The target is an acetyltransferase (GNAT) family protein from Sphingomonadaceae.

Target sequence: MEIRLAQPNEYKTIAAIWYESASLMDGGAPALDDPRTLLDRISIENGWCLNVAVVDGHIVGLLATIPEQGILDQLFVAPDAQRQGIGAALLDEAKRQLATGFTLRTPVTNAAGHRFYERHGLRVVEDTAHPITGAAVRCFGWKQ

Starting antibody Fv, with residues numbered sequentially along each chain: VH: EVQLVESGGGLVQPGGSLRLSCAASGFTVDDYYMHWVRQAPGKGLEWVGWIDPNDGRTDYADSVKGRFTISADTSKNTAYLQMNSLRAEDTAVYYCARSYSEFDYWGQGTLVTVSS VL: DIQMTQSPSSLSASVGDRVTITCRASQDIFFFLAWYQQKPGKAPKLLIYSDDTLYSGVPSRFSGSGSGTDFTLTISSLQPEDFATYYCQQSLNGRYTFGQGTKVEIK

Computed backbone of the complex, before any changes:
């Protein structure tokens, strides 16, 4: 498994993983958005550091961080690749990039995500509304 | 090297049953959806179904739902297609394939003939 | 399920010709579209995924484009090894549908 920066010719594949994984999340994603809008978000300069996980020449996961703000913005693993420790590897890369600490948001209904983050040393900070979608989210924090 | 090898094809009477195997090497089936795709003689490709070997979730084409069952044995790195209540229209070459959303590797296929 | 309609069903062409095959989906499938090549007695091979992305090792004479419902595979200069049957395939929402196929034959 390799974790590396995404290349522009990979953005459609990344948007596909994002769309499919978010659509399958417990409680559903807040938006059943057109994956072409996710592609546009990937293409916009928004302070993201965008990494991919690669297994057997296939992109199987994505990690978007905002280092200037100490935020893990997106972490998704392809639905058919969930058991390879890919999520843990992407989370370790986030800890490497954001060594002073970071926060993330996930839907309050995402029970599997909550267990995953707690198992890997993150703690609940608060429950609130997502600043863009308005959905109920759980905020997790990590400190070294 | 990635390889998929189908076996278990043959001649069977209508209403009969047959079990196909897809032995994988060069990768772990746990890491992929495993698919069955069939092709009737002189016809196009038809998706049959998939399994996620990690949790046993499956989905099937409407034409086979209720008659066909896909399973996996991760300890043998093998997927299976159990075909019951076979009909003449099930006559085809059956391929297994792996996917992350597209079918990058396919087996050679095994022929199933359903005939009186 | 989403229906995929290919055209033409067959065509005859000469080496060096530009060949265009079209595929139409019964609903918007965004860019969840792949193209496969199949030769007689062989399993299909992946050419293009995500409507326009070339699979590793596929010659650059193959290209794809799409508009969510209308998709095109182009072979810019047909080679002897390109005589085959071509299939489009959609993969939206974990359900899979192939087009009927387009047979490309030598003229």
């Amino acid at each position: 498994m390799e974790i590396r920066l995404a290349q522009p010719n990979e953005y459609k594949t990344i948007a596909a993983i994002w769309y499919e994984s978010a659509s399958l999340m417990d409680g559903g994603a807040p938006a059943l958005d057109d994956p072409r809008t996710l592609l546009d978000r990937i293409s916009i300069e928004n302070g993201w550091c965008l990494n991919v996980a690669v297994v057997d020449g296939h992109i199987v996961g994505l990690l978007a961080t905002i280092p200037e703000q100490g935020i893990l913005d997106q972490l998704f693993v392809a639905p058919d690749a969930q058991r390879q420790g890919i999520g843990a590897a992407l989370l370790d890369e986030a800890k490497r990039q954001l060594a002073t600490g970071f926060t993330l948001r996930t839907p309050v209904t995402n029970a599997a995500g909550h267990r995953f983050y707690e198992r890997h040393g993150l703690r609940v900070v608060e429950d609130t509304a997502h600043p863009i979608t308005g959905a109920a989210v759980r905020c997790f924090g990590w400190k070294q | 090297e990635v390889q998929l090898v189908e076996s278990g094809g043959g001649l069977v009477q209508p209403g009969g049953s047959l079990r196909l195997s897809c032995a994988a090497s060069g990768f772990t089936v746990d890491d992929y959806y495993m698919h069955w795709v069939r092709q009737a003689p002189g016809k196009g490709l038809e998706w049959v179904g998939w399994i996620d070997p990690n949790d046993g979730r499956t989905d099937y084409a409407d034409s086979v739902k209720g008659r066909f069952t896909i399973s996996a044995d991760t300890s043998k790195n093998t997927a299976y297609l159990q075909m019951n209540s076979l009909r003449a229209e099930d006559t085809a070459v059956y391929y297994c394939a792996r996917s992350y959303s597209e079918f990058d590797y396919w087996g050679q296929g095994t022929l199933v003939t359903v005939s009186s | 399920d989403i229906q995929m309609t290919q055209s033409p069903s067959s065509l005859s062409a000469s080496v060096g010709d530009r060949v265009t095959i079209t595929c139409r989906a019964s609903q918007d499938i965004f860019f969840f579209l792949a193209w496969y090549q199949q030769k007689p007695g062989k399993a299909p091979k992946l050419l293009i995924y995500s409507d326009d992305t070339l699979y590793s090792g596929v010659p650059s004479r193959f290209s794809g484009s799409g508009s969510g419902t209308d998709f095109t595979l182009t072979i810019s200069s047909l080679q002897p090894e390109d005589f085959a049957t071509y299939y489009c395939q959609q993969s939206l929402n974990g359900r899979y549908t192939f087009g009927q196929g387009t047979k490309v034959e030598i003229k």

All structures and binding outcomes described here are computed by a model; none has been measured.

Problem 1. The first step tries the mutation light Ser91Tyr. Ser91 sits in CDR-L3, where its small polar side chain only grazes target Glu20. Does a large aromatic ring find more to hold?

Solution. The mutation is computed to be neutral, so the parent sequence stays as it is. Tyr91 settles against no target residue, and neighboring light Phe32 loses its contact with target Glu20. A likely reading is that size alone brings little here without a surface for the ring to rest on.

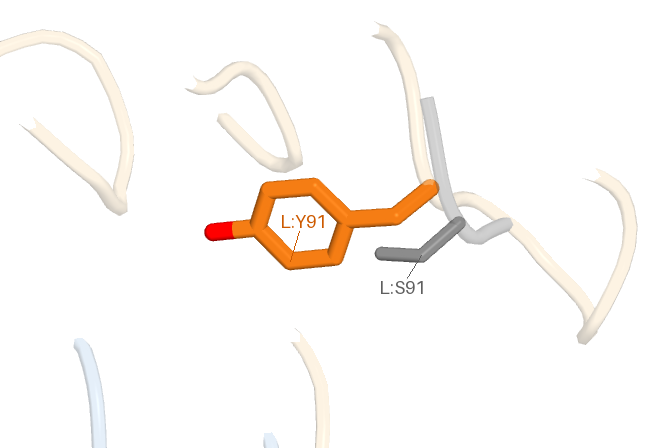
Close-up of light Ser91Tyr, with the old side chain in gray and the new one in orange; target residues would be blue, but none is close enough to be drawn. Only one of the repeated predictions is pictured each time, with dashes for its possible hydrogen bonds; a bond that most other predictions lack is treated as absent in the text.

Problem 2. The next mutation is light Asp28Asn, in CDR-L1. Asp28 forms a salt bridge with target Arg36. Asparagine is nearly the same size but carries no charge. Is shape enough?

Solution. By the model, the antibody is far less likely to bind, and the parent sequence is kept. The prediction no longer settles on a trustworthy arrangement of the two proteins, so there are no new contacts to read. The probable cause is the lost negative charge, since a neutral amide cannot form a salt bridge with Arg36.

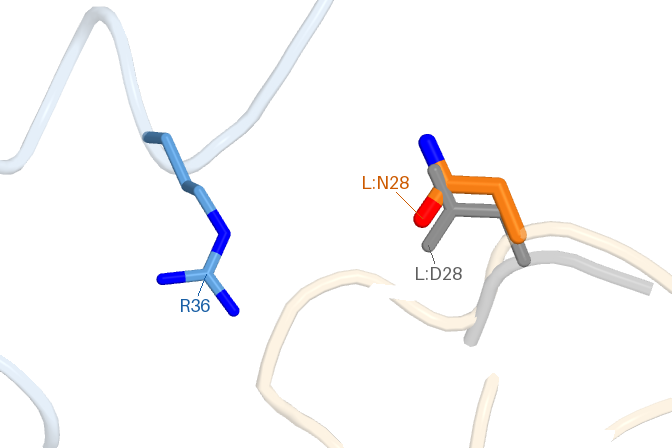
Close-up of light Asp28Asn with target Arg36.

Problem 3. This step makes the mutation light Asp52Leu, in CDR-L2. Asp52 lies against target Lys12 and forms a salt bridge with it. Leucine is similar in bulk but greasy. What happens when charge is traded for a nonpolar side chain?

Solution. The trade is predicted to weaken binding severely, and the parent sequence does not change. Again the model finds no dependable binding arrangement, which leaves the new side chain's contacts unknown. Leucine cannot pair with the positive charge of Lys12, and that is the likeliest reason.

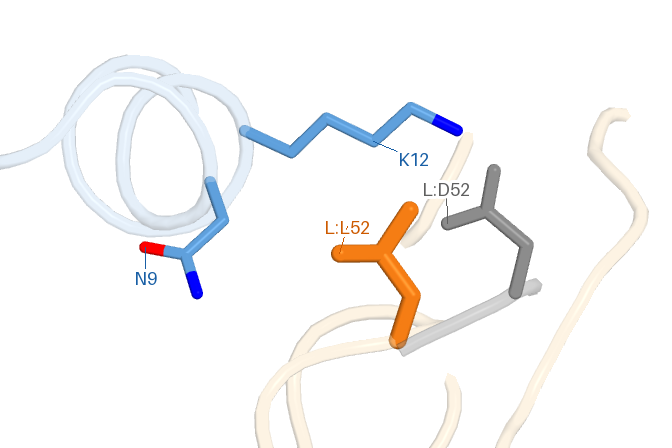
Close-up of light Asp52Leu with target Asn9 and Lys12.

Problem 4. Attention moves to the heavy chain and the mutation heavy Tyr33Trp, in CDR-H1. Tyr33 rests against target Asp80. Tryptophan is also aromatic, but larger. Does the extra surface help?

Solution. The mutation is computed to be favorable, and heavy Trp33 is carried forward in the new parent sequence. Trp33 keeps the contact with target Asp80 and adds one with target Pro79. Elsewhere, heavy Tyr100 reaches target Val55, and the backbone of light Ser50 hydrogen-bonds to target Lys12. The broader ring probably helps by covering the nonpolar proline as well.

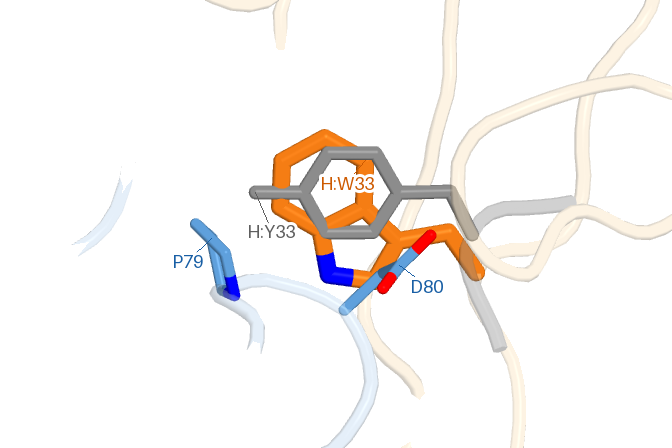
Close-up of heavy Tyr33Trp with target Pro79 and Asp80.

Problem 5. The mutation is light Phe31Ser, in CDR-L1. Phe31 lies across target Lys12, Ala16, Pro35 and Arg36. Serine is small and polar. Can the interface do without the ring?

Solution. Binding is predicted to be much weaker, so the parent sequence keeps Phe31. Ser31 touches only target Lys12. Some contacts appear elsewhere, including a salt bridge between heavy Arg98 and target Asp56, but heavy Trp33 loses target Pro79 and heavy Tyr100 loses target Asp80. The shortfall most likely reflects the missing nonpolar surface, which serine is too small to replace.

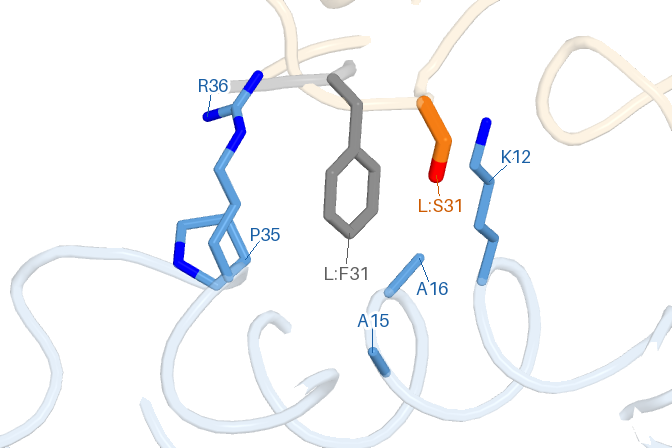
Close-up of light Phe31Ser with target Lys12, Ala15, Ala16, Pro35 and Arg36.

Problem 6. In CDR-H3, the mutation is heavy Tyr100Gly. In the current parent sequence, Tyr100 touches target Val55, His58, Val60, Asp80 and Ala81, and hydrogen-bonds to target Gln84. Glycine removes the whole side chain. How much was it worth?

Solution. The model makes this antibody less likely to bind, and the parent sequence stands. Gly100 keeps only faint contact with target His58 and Asp80, and the backbone of heavy Ser101 loses its hydrogen bond to Asp80. In this parent, the lost ring and hydroxyl seem to leave a gap that nothing fills.

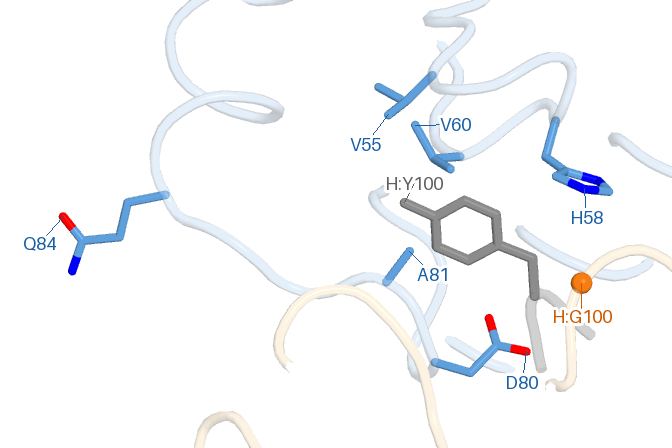
Close-up of heavy Tyr100Gly with target Val55, His58, Val60, Asp80, Ala81 and Gln84.

Problem 7. A subtler mutation at the same position is heavy Tyr100Phe. The ring remains, and only the hydroxyl goes, along with its means of hydrogen-bonding to target Gln84. Does the ring suffice?

Solution. It is computed to be unfavorable, and the parent sequence keeps Tyr100. Phe100 still touches target Val55, His58, Val60 and Ala81, and now rests against Gln84 without the hydrogen bond. Light Tyr49 and Ser50 gain contacts with target Thr13, while light Phe32 loses target Pro35 and Ser50 loses its backbone hydrogen bond to Lys12. In this parent the hydroxyl appears to matter, plausibly because it satisfies the polar Gln84.

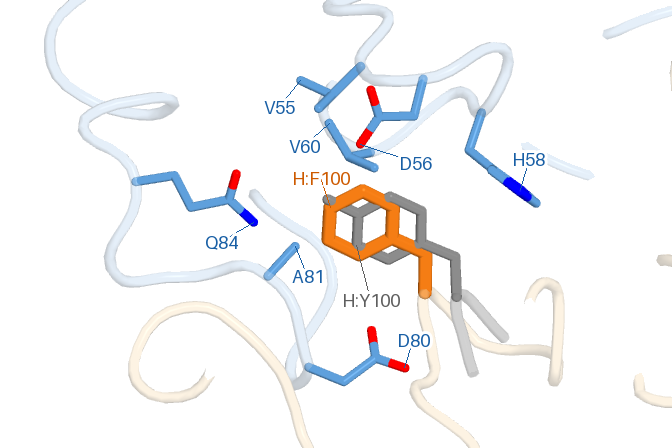
Close-up of heavy Tyr100Phe with target Val55, Asp56, His58, Val60, Asp80, Ala81 and Gln84.

Problem 8. The mutation light Ser50Arg is in CDR-L2. Ser50 contributes a backbone hydrogen bond to target Lys12. Arginine brings length and a positive charge to a neighborhood holding both Lys12 and, farther off, target Glu20. Which one decides?

Solution. Binding is predicted to weaken, and the parent sequence is unchanged. Arg50 does form a salt bridge with Glu20 and lies along target Lys12 and Ala16, but the backbone hydrogen bond is gone, and heavy Asp104 loses its contact with target His58. One plausible cost is placing a positive charge beside Lys12, which is also positive.

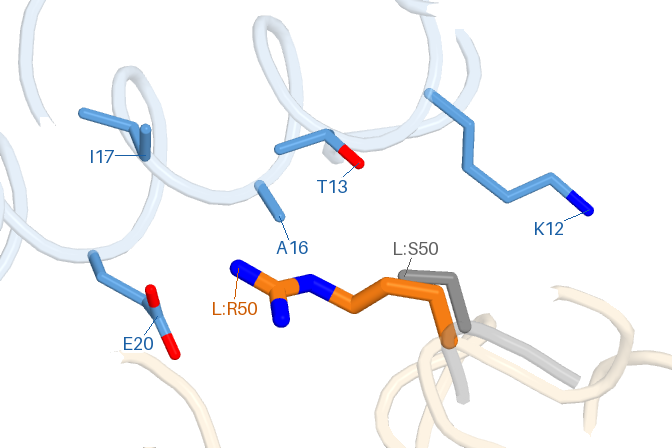
Close-up of light Ser50Arg with target Lys12, Thr13, Ala16, Ile17 and Glu20.

Problem 9. Arginine is tried again, now as the mutation light Gly94Arg in CDR-L3. Gly94 has no steady contact with the target. Is this a better place for the charge?

Solution. By the model, the antibody is more likely to bind, and light Arg94 joins heavy Trp33 in the new parent sequence. Arg94 forms salt bridges with target Glu20 and Asp80 and lies against target Pro79. Light Phe32 loses target Pro35, and light Ser50 loses its backbone hydrogen bond to Lys12. The gain probably comes from placing a positive charge between two negative ones.

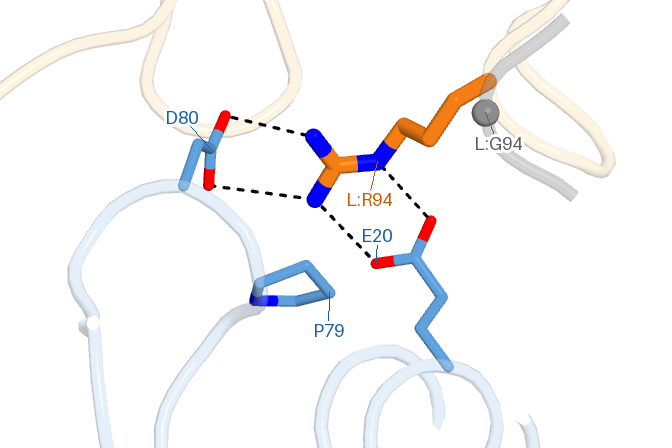
Close-up of light Gly94Arg with target Glu20, Pro79 and Asp80.

Problem 10. The mutation light Leu92Glu, also in CDR-L3, replaces a nonpolar side chain with a negatively charged one. Leu92 makes only slight contact with target Tyr19. Does so peripheral a residue matter?

Solution. The mutation is predicted to weaken binding greatly, so the parent sequence keeps Leu92. Glu92 touches Tyr19 as lightly as before, and the one listed loss is the contact of heavy Trp33 with target Pro79. These contacts do not explain so large a drop. A charge may simply be poorly tolerated where a nonpolar side chain sat.

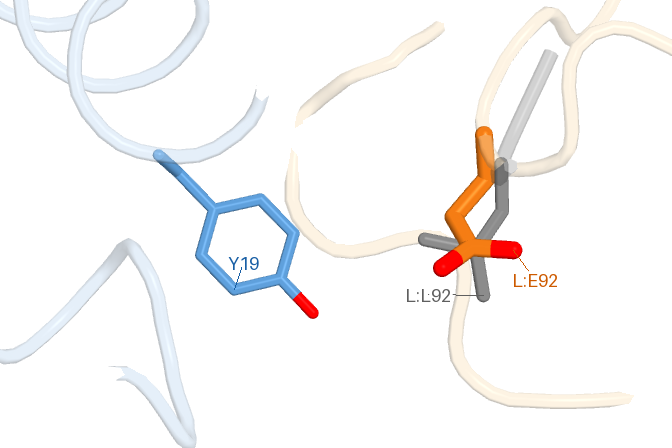
Close-up of light Leu92Glu with target Tyr19.

Problem 11. The mutation heavy Tyr100Gly returns, this time with light Arg94 present. Tyr100 has the same contacts as before, including the hydrogen bond to target Gln84. Does the new background change the answer?

Solution. The model now sees no real difference, and the parent sequence retains Tyr100. Gly100 has only light contacts, but heavy Tyr32 hydrogen-bonds to Gln84 and heavy Ser101 rests against target His58, while heavy Asp31 loses its backbone hydrogen bond to Gln84. Since Arg94 is the only difference between the two parents, the interface seems to depend less on Tyr100 once it is there.

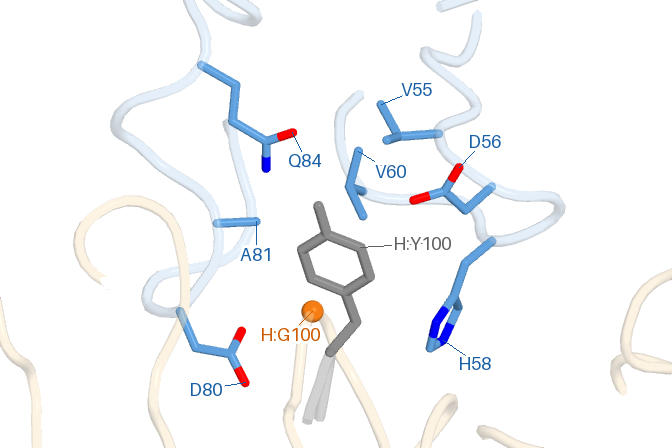
Close-up of heavy Tyr100Gly, in the parent carrying light Arg94, with target Val55, Asp56, His58, Val60, Asp80, Ala81 and Gln84.

Problem 12. The mutation light Phe30Tyr, in CDR-L1, adds a hydroxyl to a ring that lies against target Asp34, Pro35 and Arg36. Does the added polarity count?

Solution. It is computed to make little difference, and the parent sequence stays put. Tyr30 touches the same three residues, and light Phe31 gains target Ala15. The shared aromatic ring probably does most of the work, as the hydroxyl finds no listed partner.

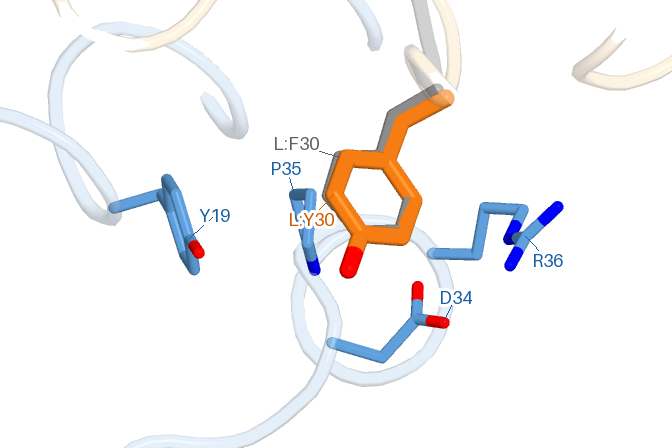
Close-up of light Phe30Tyr with target Tyr19, Asp34, Pro35 and Arg36.

Problem 13. Next door, the mutation light Phe32Trp enlarges a ring that touches target Ala16, Tyr19 and Glu20. Is bigger better here?

Solution. Predicted binding is essentially unchanged, and Phe32 remains in the parent sequence. Trp32 keeps Ala16 and Tyr19 but exchanges Glu20 for target Pro35. Light Tyr49 gains contacts with target His58 and Ile59, while heavy Trp33 loses Pro79. Gains and losses plausibly cancel.

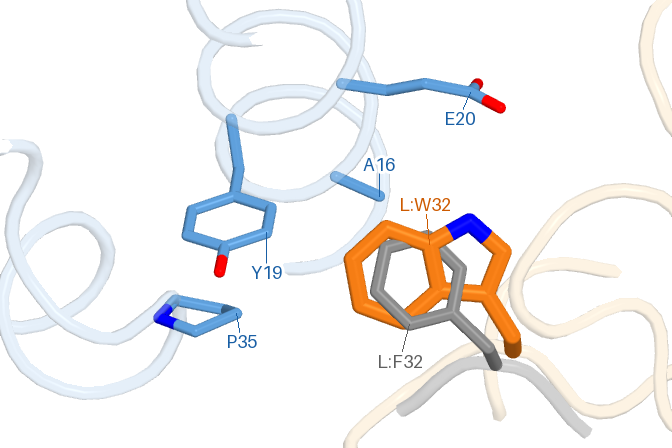
Close-up of light Phe32Trp with target Ala16, Tyr19, Glu20 and Pro35.

Problem 14. Heavy position 100 is tested once more with the mutation heavy Tyr100Ser. The ring and its many contacts would go, as with glycine, but a small hydroxyl would remain. Is that different from having no side chain?

Solution. The mutation is predicted to strengthen binding, and heavy Ser100 enters the parent sequence. Its backbone hydrogen-bonds to target His58. Heavy Tyr32 now lies against target Gln84 and heavy Glu102 against His58, but heavy Asp104 loses its hydrogen bond to His58 and sits near target Asp56, a like charge. The contacts do not clearly explain the gain; a small polar residue may simply suit this spot once Arg94 is present.

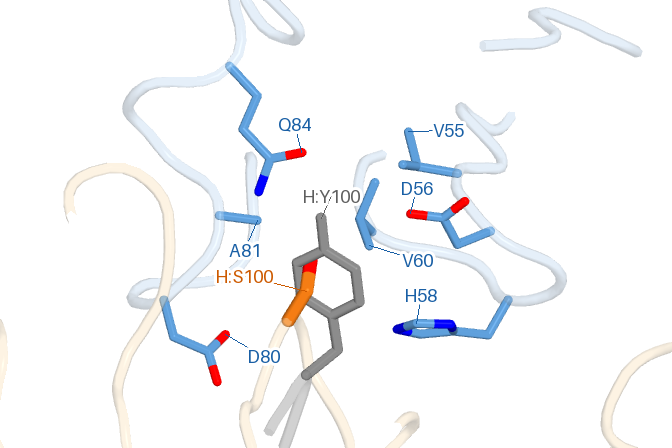
Close-up of heavy Tyr100Ser with target Val55, Asp56, His58, Val60, Asp80, Ala81 and Gln84.

The last parent sequence is the best overall, and is predicted to bind far better than the starting antibody. It combines heavy Tyr33Trp, light Gly94Arg and heavy Tyr100Ser.

Final antibody Fv: VH: EVQLVESGGGLVQPGGSLRLSCAASGFTVDDYWMHWVRQAPGKGLEWVGWIDPNDGRTDYADSVKGRFTISADTSKNTAYLQMNSLRAEDTAVYYCARSSSEFDYWGQGTLVTVSS VL: DIQMTQSPSSLSASVGDRVTITCRASQDIFFFLAWYQQKPGKAPKLLIYSDDTLYSGVPSRFSGSGSGTDFTLTISSLQPEDFATYYCQQSLNRRYTFGQGTKVEIK

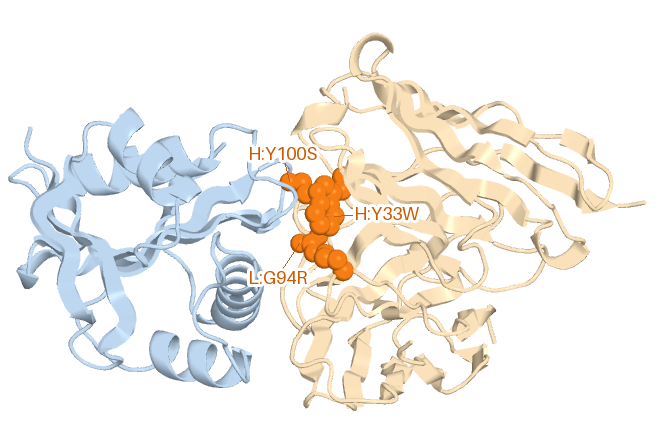
The whole final complex, with the target in pale blue, the antibody in pale orange and the side chains that differ from the start as orange spheres.

For this target, the predictions favor a light chain that pairs negative charge with the target's positive residues: Asp28 with Arg36, and Asp52 with Lys12. Neutral replacements there fare very badly. Light Asp51 also forms a salt bridge with Lys12, though it is never varied. Between these charges, light position 31 needs a large nonpolar side chain rather than serine, while positions 30 and 32 accept either aromatic residue tried.

Positive charge is favored at light position 94, near target Glu20 and Asp80, but not at light position 50, beside Lys12. Heavy position 33 favors a broad aromatic ring over Pro79 and Asp80. Heavy position 100 depends on its surroundings: tyrosine outranks phenylalanine and glycine before Arg94 arrives, and serine outranks tyrosine afterward. Phenylalanine and serine were each tried in only one of those settings.

What the predictions advise against is removing the acids that face Lys12 and Arg36, shrinking light Phe31, or putting a negative charge at light position 92. Extra bulk at light position 91 brings no predicted benefit.